Nanobody replacements against ribosomal protein bS16

The target is small ribosomal subunit protein bS16 from Bdellovibrio bacteriovorus.

Target sequence: MAVVIRLARMGAKHEPKYRVTVADSRRYVTGKFLDILGTYIPSPKGNDKKIELDLAKVEEWIKKGAQPTDRVKHVIKLAQAK

Starting nanobody, numbered sequentially along its chain: QVQLQESGGGLVQPGGSLRLSCAASGFSSSKYVMYWVRQAPGEGREWVSVINKDGDITYYADSVKGRFTIARDNVKNTLYLLMDSLKSDDTAVYYCAARPVGIRDFRAKPHWGQGTQVTVSS

Here is the predicted structure of the unmutated complex.
């Protein structure tokens, strides 16, 4: 089983919002996930936060062999810069 | 009142089997990712296995792959861990945990059980 950390789109058309999810790479087509680790909103409006991420849980999943996508690596880097 | 109650632990010989159960009460476990986590004496907690809310995606630590099976019964509000081919290294207190997976809820504190002791000794 290949475990990945990826972005899953949840926003409306023209309102991109993403969940940061832990999923099985072989079952990506179903949109199902094992766990949710946060949210990413590239263009936040009002009081929306751009990034909400459970970094401790992200690190635990990576230690267990989960592979973050390049987009997730970018989100992690942004979360850590604060 | 929210509770997770583990059962099924005990003393078993190497190569033996046990089935752990975790009964949830006071909440619907069907909206939660469920974990088995173990802690050996003098060590930190180790994730053993994880199962998604629907029961169709599972994760196993490398140390238990092929020997342990996680399952859930959302009708009975119960989580299971089937442990086969037990080794002395599996000796630990086993905890059940439930983490919400709603977008607004993912930062909420997990619910934890009290643990059940598994001892593998000849």
């Amino acid at each position: 089983m290949a475990v990945v950390i990826r972005l899953a789109r949840m926003g409306a058309k023209h309102e991109p919002k993403y969940r940061v999810t832990v999923a099985d790479s072989r079952r990506y087509v179903t949109g199902k996930f094992l766990d949710i680790l946060g949210t990413y909103i590239p263009s936040p409006k009002g009081n929306d936060k751009k990034i909400e991420l459970d970094l401790a849980k992200v690190e635990e999943w990576i230690k267990k062999g989960a592979q973050p996508t390049d987009r997730v690596k970018h989100v992690i880097k942004l979360a850590q810069a604060k | 009142q929210v509770q997770l109650q583990e059962s099924g632990g005990g003393l078993v010989q190497p190569g033996g089997s046990l089935r752990l159960s975790c009964a949830a009460s006071g909440f619907s476990s069907s909206k939660y990712v469920m974990y088995w986590v173990r802690q050996a004496p003098g060590e930190g907690r180790e994730w053993v296995s994880v199962i998604n809310k629907d029961g169709d995606i599972t994760y196993y630590a490398d140390s238990v792959k092929g020997r342990f099976t996680i399952a859930r019964d959302n009708v009975k509000n119960t989580l299971y861990l089937l442990m086969d081919s037990l080794k002395s290294d599996d000796t630990a207190v086993y905890y059940c945990a439930a983490r919400p997976v709603g977008i607004r809820d993912f930062r909420a504190k997990p619910h934890w059980g009290q643990g059940t002791q598994v001892t593998v000794s000849s």

All structures here are modeled, and the effects on binding are estimates that no experiment has tested.

The first mutant has serine in place of Gly102, aspartate in place of Ile103, asparagine in place of Asp105 and histidine in place of Arg107, all in the binder's CDR3 loop. Together they are predicted to strengthen binding. Asp103 rests against target Met10 and Arg19, as isoleucine does, and adds a salt bridge to Arg19. His107 settles on target Asp54, and binder Phe106 gains contact with target Leu53. Ser102 only grazes the target and Asn105 makes no lasting contact. No single replacement can take the credit, and all four enter the running best.

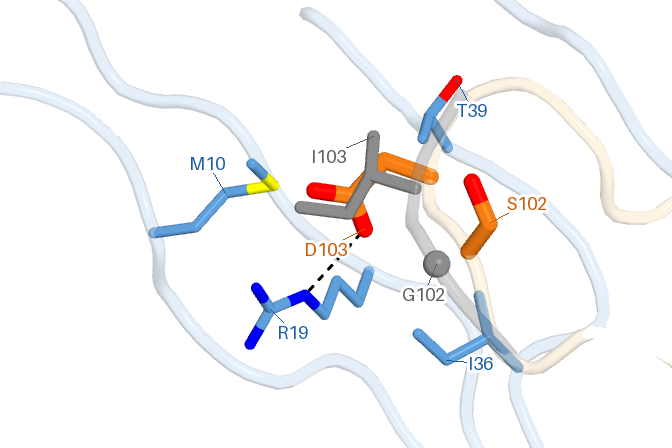
Aspartate in place of Ile103 and serine in place of Gly102, with old side chains gray, new ones orange, and target Met10, Arg19, Ile36 and Thr39 blue. These views use one predicted model apiece and draw its polar contacts as dashes; the text follows the consensus of the predictions, so the two can differ.

Restoring arginine in place of His107 leaves predicted binding essentially unchanged. Packing against target Asp54 gives way to a hydrogen bond with the backbone of target Leu53, apparently an even trade. The running best keeps histidine.

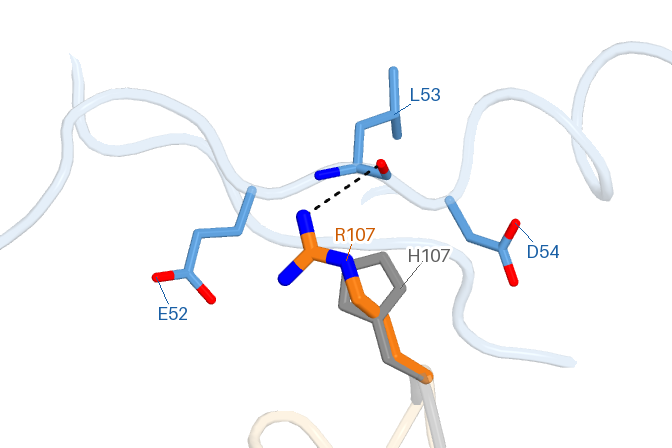
Arginine in place of His107, beside target Glu52, Leu53 and Asp54.

Tryptophan in place of Ile57, in CDR2, is predicted to weaken binding greatly. Isoleucine nestles among target Met1, Lys32, Phe33 and Leu34, whereas the mutant cannot be placed reliably on the target. The double ring is probably too large for this space, and isoleucine stays.

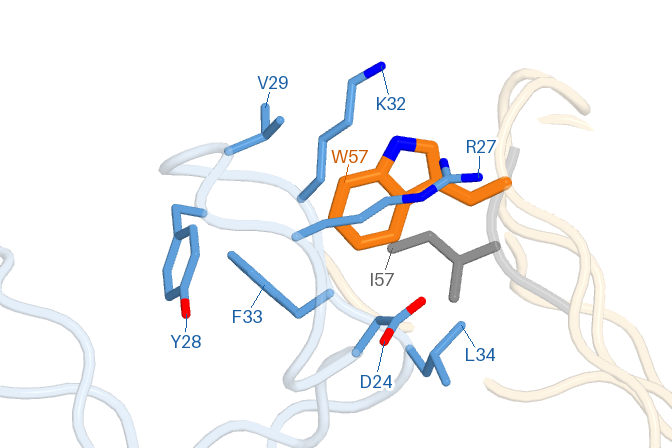
Tryptophan in place of Ile57, with target residues including Arg27, Lys32, Phe33 and Leu34.

With isoleucine in place of Arg99 and asparagine in place of His107, both in CDR3, binding is predicted to weaken sharply. Arg99 forms salt bridges with target Asp35 and Asp54 and a hydrogen bond to the backbone of target Ile36, none of which an isoleucine side chain can supply. That is a plausible cause, though the packing of His107 may also matter. No credible complex emerges, and the pair is dropped.

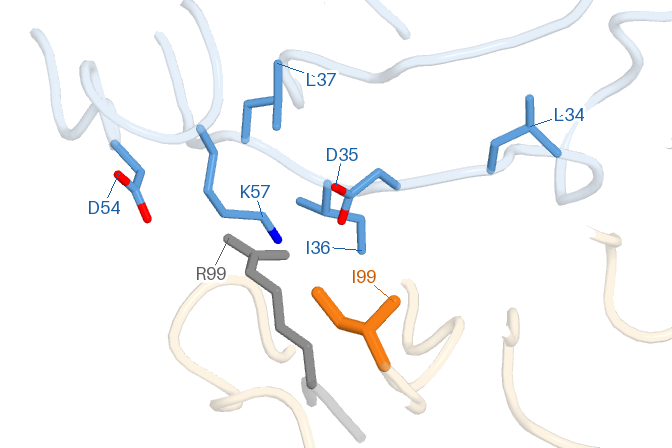
Isoleucine in place of Arg99, near target Asp35, Ile36, Asp54 and Lys57.

Tyrosine in place of Ile51, in CDR2, is predicted to weaken binding severely. Isoleucine only brushes target Leu34, so contacts do not explain why the mutant lacks a dependable bound position. The larger ring might disturb the nanobody's own packing. Ile51 is retained.

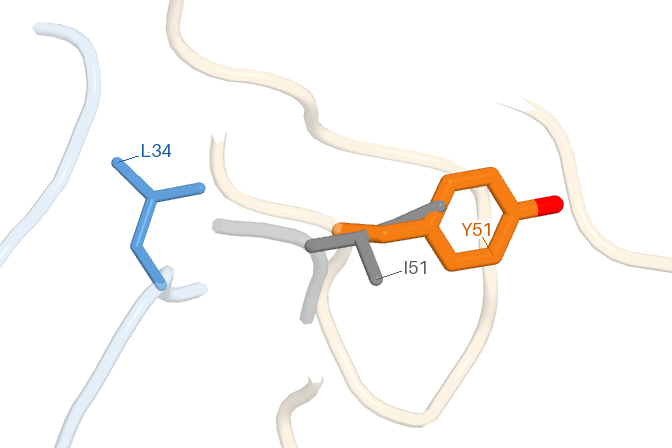
Tyrosine in place of Ile51, with target Leu34.

Next door, leucine in place of Val50 is predicted to weaken binding greatly. Valine fits against target Leu34 and Trp61, and with leucine the docking becomes uncertain. Both side chains are hydrophobic, so size or branching is the likelier problem. Valine stays.

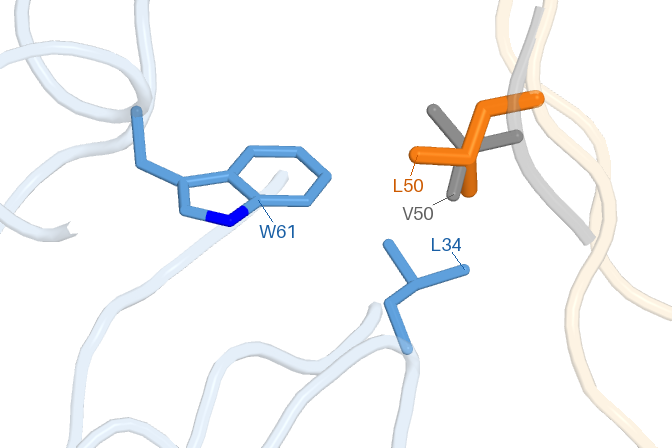
Leucine in place of Val50, beside target Leu34 and Trp61.

In CDR1, leucine in place of Val33 is predicted to strengthen binding. Valine touches target Asp35, while the longer leucine also reaches target Leu34, probably burying more nonpolar surface. The surrounding interface adjusts too. Binder Tyr59 gains a hydrogen bond to the backbone of target Lys64, and binder Arg99 and Val101 add packing, while binder Tyr35 loses its hydrogen bond and framework Trp47 loses some packing. This mutant becomes the running best.

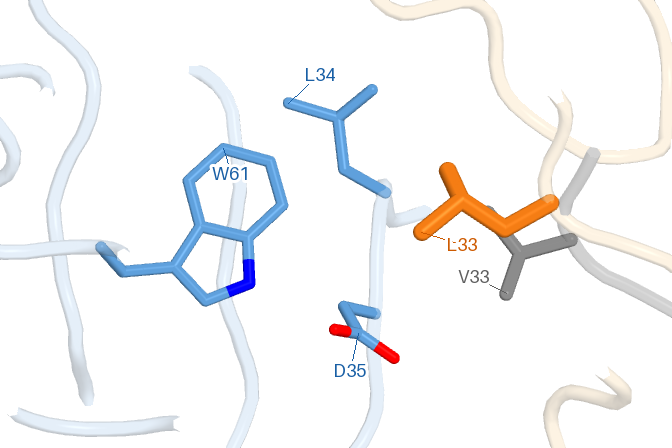
Leucine in place of Val33, with target Leu34, Asp35 and Trp61.

Combining tyrosine in place of Asp56, in CDR2, with valine in place of Ala108, in CDR3, is predicted to weaken binding sharply. Both positions keep their backbone hydrogen bonds, but the aspartate's salt bridges to target Arg27 and Lys32 give way to a neutral ring lying on Lys32. The lost charge is the likelier cause, although valine may contribute. Neither replacement is kept.

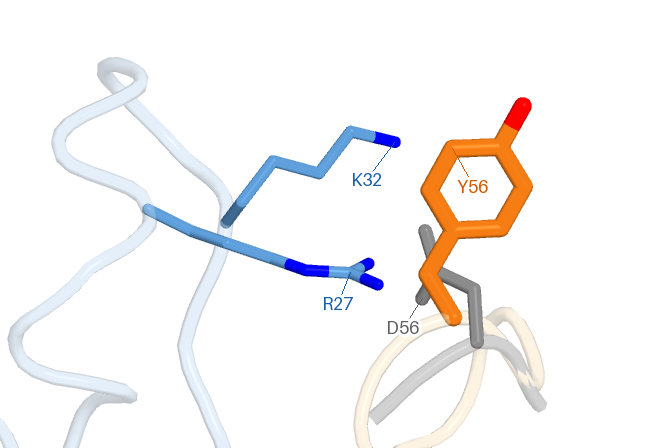
Tyrosine in place of Asp56, beside target Arg27 and Lys32.

The next mutant spans CDR2 and CDR3, with glutamate in place of Asp56, glutamine in place of Ile57, threonine in place of Asp103 and tyrosine in place of Phe106. Binding is predicted to weaken greatly. The set makes two hydrophobic packing residues more polar and removes the charge that pairs with target Arg19. With no trustworthy complex to inspect, the effects cannot be separated, and the running best stands.

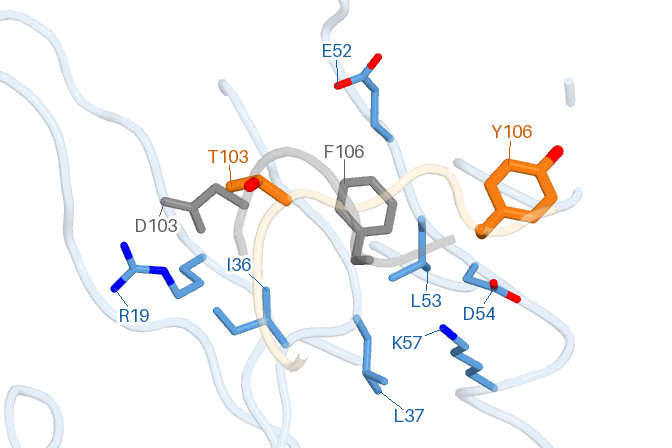
Tyrosine in place of Phe106 and threonine in place of Asp103, overlaid on the earlier design's pose near target Arg19, Leu37, Glu52 and Leu53.

Aspartate in place of Ser28, in CDR1, makes no appreciable difference to predicted binding. Neither residue holds a contact with the target, so the new charge presumably faces solvent. Serine stays.

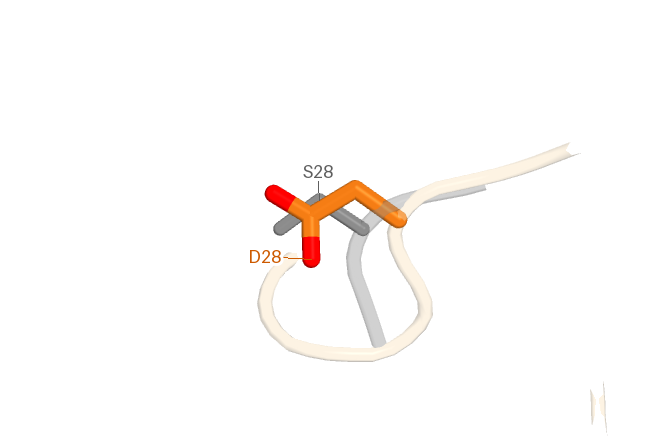
Aspartate in place of Ser28, with no target residue near enough to draw.

Glycine in place of Lys31, in CDR1, together with isoleucine in place of Asp103, is predicted to strengthen binding. Position 31 stays clear of the target either way. The restored Ile103 gives up the salt bridge and lies against target Met10, Arg19 and Thr39, while binder Lys53 gains contact with target Phe33 and binder Phe106 with target Asp54. Methionine and the hydrocarbon stem of arginine may suit a nonpolar partner, but glycine could also help by changing its loop. Both replacements join the running best.

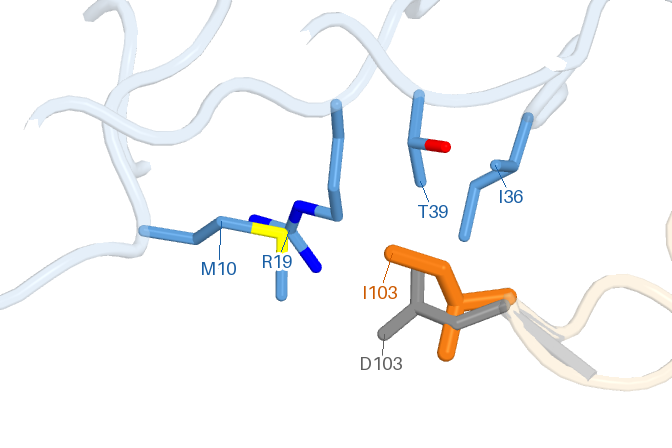
Isoleucine in place of Asp103, among target Met10, Arg19, Ile36 and Thr39.

Tryptophan in place of Asp56 is predicted to weaken binding. The ring leans on target Lys32 but loses the salt bridges to it and to target Arg27, along with the backbone hydrogen bond. Binder Asp54 now pairs with Lys32, apparently without making up the loss. This single replacement supports keeping aspartate at position 56.

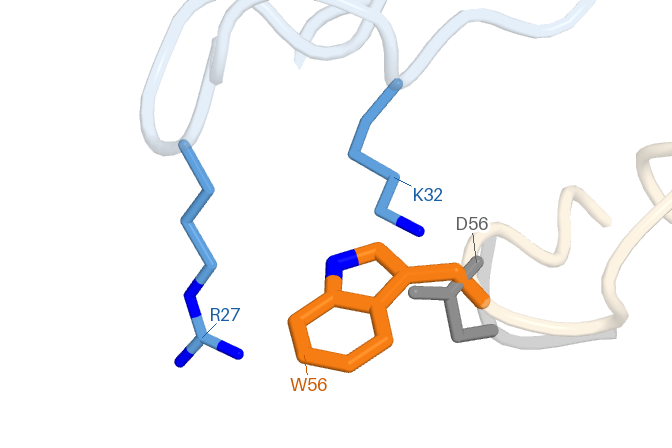
Tryptophan in place of Asp56, with target Arg27 and Lys32.

With glycine in place of Phe106, binding is predicted to weaken. Phenylalanine covers target Leu37, Gly38, Glu52, Leu53 and Asp54, whereas glycine holds on to nothing. The backbone hydrogen bonds from binder positions 106 and 108 to target Lys57 vanish as well, suggesting that the ring anchors this stretch of CDR3. Phe106 remains.

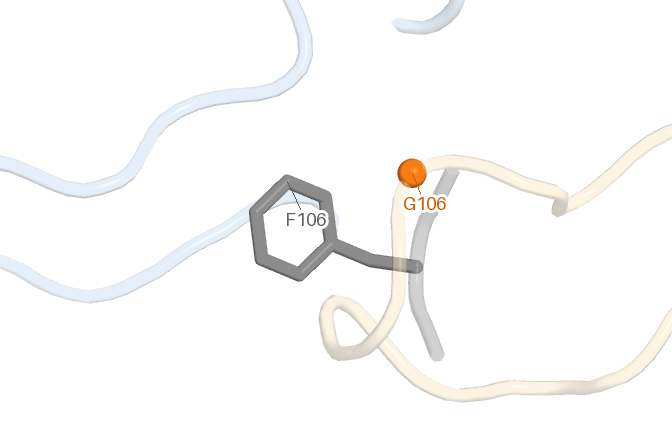
Glycine in place of Phe106, with the old binder overlaid on the new pose and no target residue near enough to draw.

Tyrosine in place of Phe106 plus histidine in place of Ala108 is predicted to weaken binding. Both backbone hydrogen bonds to target Lys57 survive, but the ring trades target Leu53 for Ile36, and binder Lys53 leaves target Phe33. The added hydroxyl may shift the ring, or histidine may be too bulky. The pair is set aside.

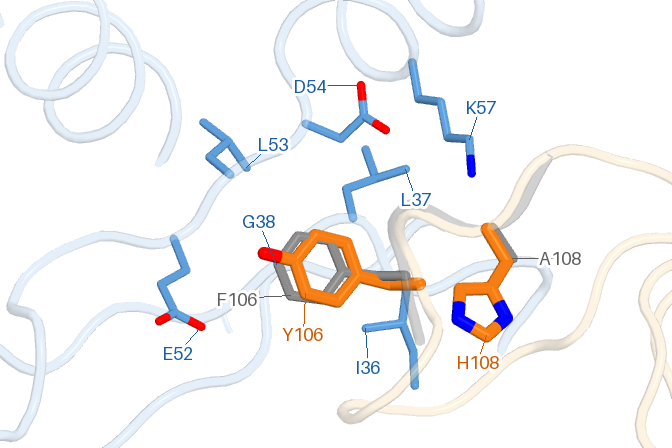
Tyrosine in place of Phe106 and histidine in place of Ala108, near target Ile36, Leu37, Leu53 and Lys57.

Another mutant carries glutamine in place of Asp56, lysine in place of Ile57, valine in place of Arg99 and leucine in place of Phe106. It is predicted to weaken binding severely, and it is not kept. The charges that pair with target Arg27, Lys32 and Asp35 are gone, and the new lysine would sit beside positive target residues. Any of this, or the missing aromatic ring, could explain why no convincing complex forms.

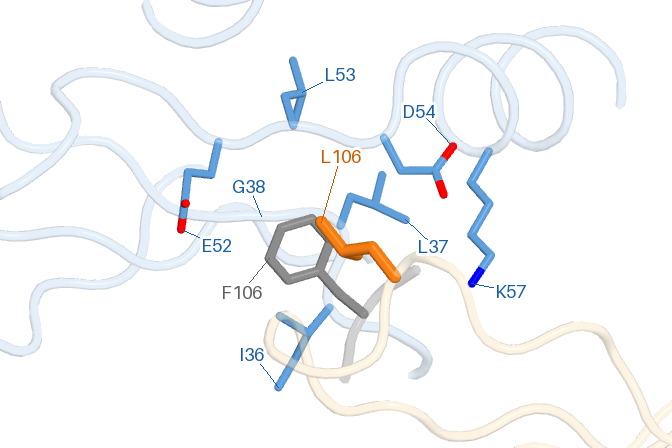
Leucine in place of Phe106, overlaid on the earlier design's pose near target Leu37, Gly38, Glu52 and Leu53.

Tyrosine in place of Val101, in CDR3, is predicted to weaken binding greatly. Valine sits against target Phe33, Asp35 and Ile36. Tyrosine keeps only the Phe33 packing, while adding hydrogen bonds to the backbone of target Phe33 and Leu34. A compact fit seems to be worth more here than new hydrogen bonds, and valine stays.

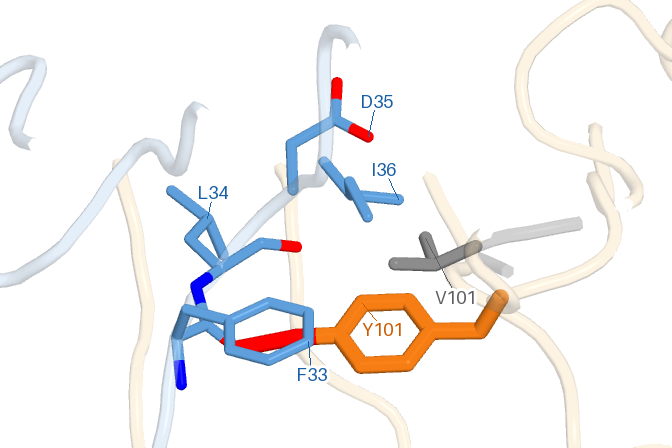
Tyrosine in place of Val101, along target Phe33, Leu34, Asp35 and Ile36.

Within CDR3, asparagine in place of Arg99, lysine in place of Val101, leucine in place of Ile103 and asparagine in place of Phe106 are together predicted to weaken binding sharply. The loop loses its charged partner for target Asp35, and two hydrophobic packing residues turn polar. The mutant's placement is too uncertain to show which matters most, and nothing is carried forward.

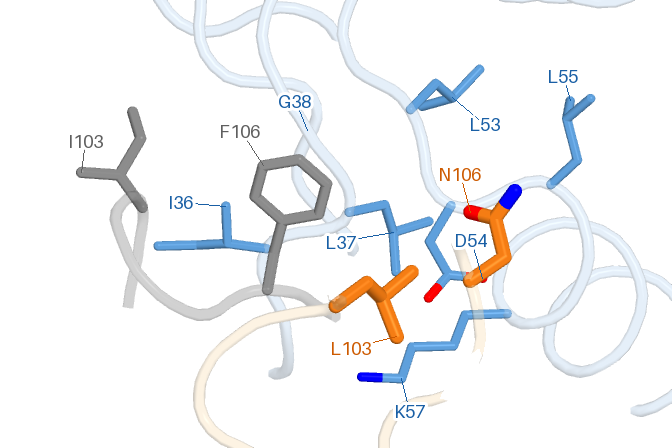
Leucine in place of Ile103 and asparagine in place of Phe106, overlaid on the earlier design's pose near target Ile36, Leu37, Gly38 and Leu53.

With phenylalanine in place of Leu33 and leucine in place of Ile51, binding is predicted to weaken greatly. Leu33 lies against target Leu34 and Asp35, Ile51 only skims Leu34, and the mutant finds no reliable fit. The ring may overfill its site, or position 51 may be sensitive to change, as the tyrosine there suggests. The running best is unchanged.

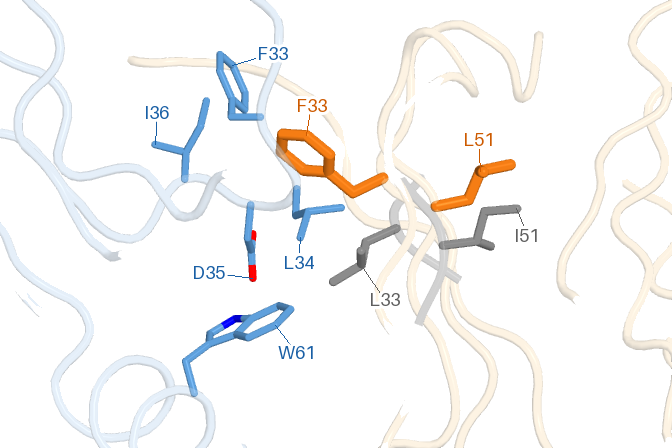
Phenylalanine in place of Leu33 and leucine in place of Ile51, near target Leu34, Asp35 and Trp61.

A CDR3 mutant with asparagine in place of Arg99, histidine in place of Val101, asparagine in place of His107 and tryptophan in place of Ala108 is predicted to weaken binding severely. It removes the salt bridge to target Asp35, alters a hydrogen-bond partner of target Asp54 and enlarges two small interface residues. No dependable complex is available to apportion the loss, and the mutant is dropped.

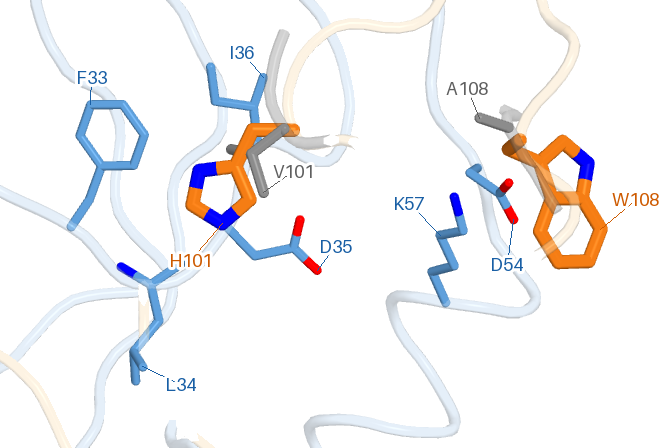
Tryptophan in place of Ala108 and histidine in place of Val101, overlaid on the earlier design's pose near target Phe33, Asp35, Ile36 and Lys57.

The best design overall has glycine in place of Lys31, leucine in place of Val33, serine in place of Gly102, asparagine in place of Asp105 and histidine in place of Arg107, with position 103 back at isoleucine. Its interface is modeled with confidence, and it is predicted to bind far more strongly than the starting nanobody.

Final sequence: QVQLQESGGGLVQPGGSLRLSCAASGFSSSGYLMYWVRQAPGEGREWVSVINKDGDITYYADSVKGRFTIARDNVKNTLYLLMDSLKSDDTAVYYCAARPVSIRNFHAKPHWGQGTQVTVSS

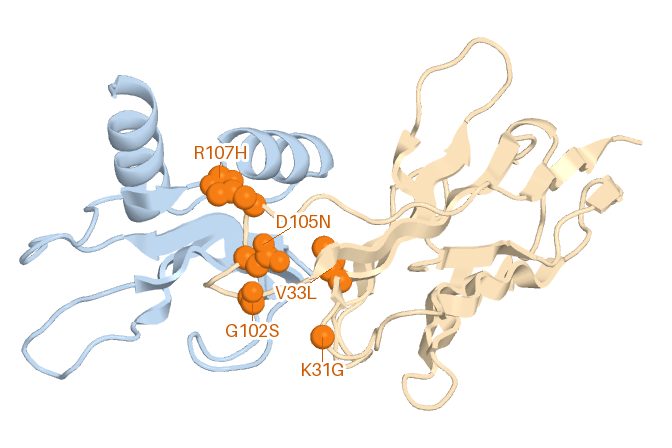
The whole final complex, with the target pale blue, the binder pale orange and side chains that differ from the start as orange spheres.

The predictions favor a binder that covers the target from Lys32 to Thr39, along with nearby Trp61, using closely sized hydrophobic side chains. Binder Leu33, Val50, Ile57 and Val101 supply the aliphatic packing, and Phe106 lays a ring across target Leu37 and Leu53. Isoleucine appears to suit position 103, although it is never tested alone. Binder Trp47 and Tyr59 both meet target Lys64, but neither is varied.

Around this core, the predictions favor matched charges, with binder Asp56 facing target Arg27 and Lys32 and, on the evidence of combined mutants, binder Arg99 facing target Asp35. Binder position 107 accepts histidine or arginine, and position 28 serine or aspartate. The models argue against aromatic rings at binder positions 51, 56, 57 and 101, against enlarging Val50 even to leucine, and against stripping the ring from Phe106.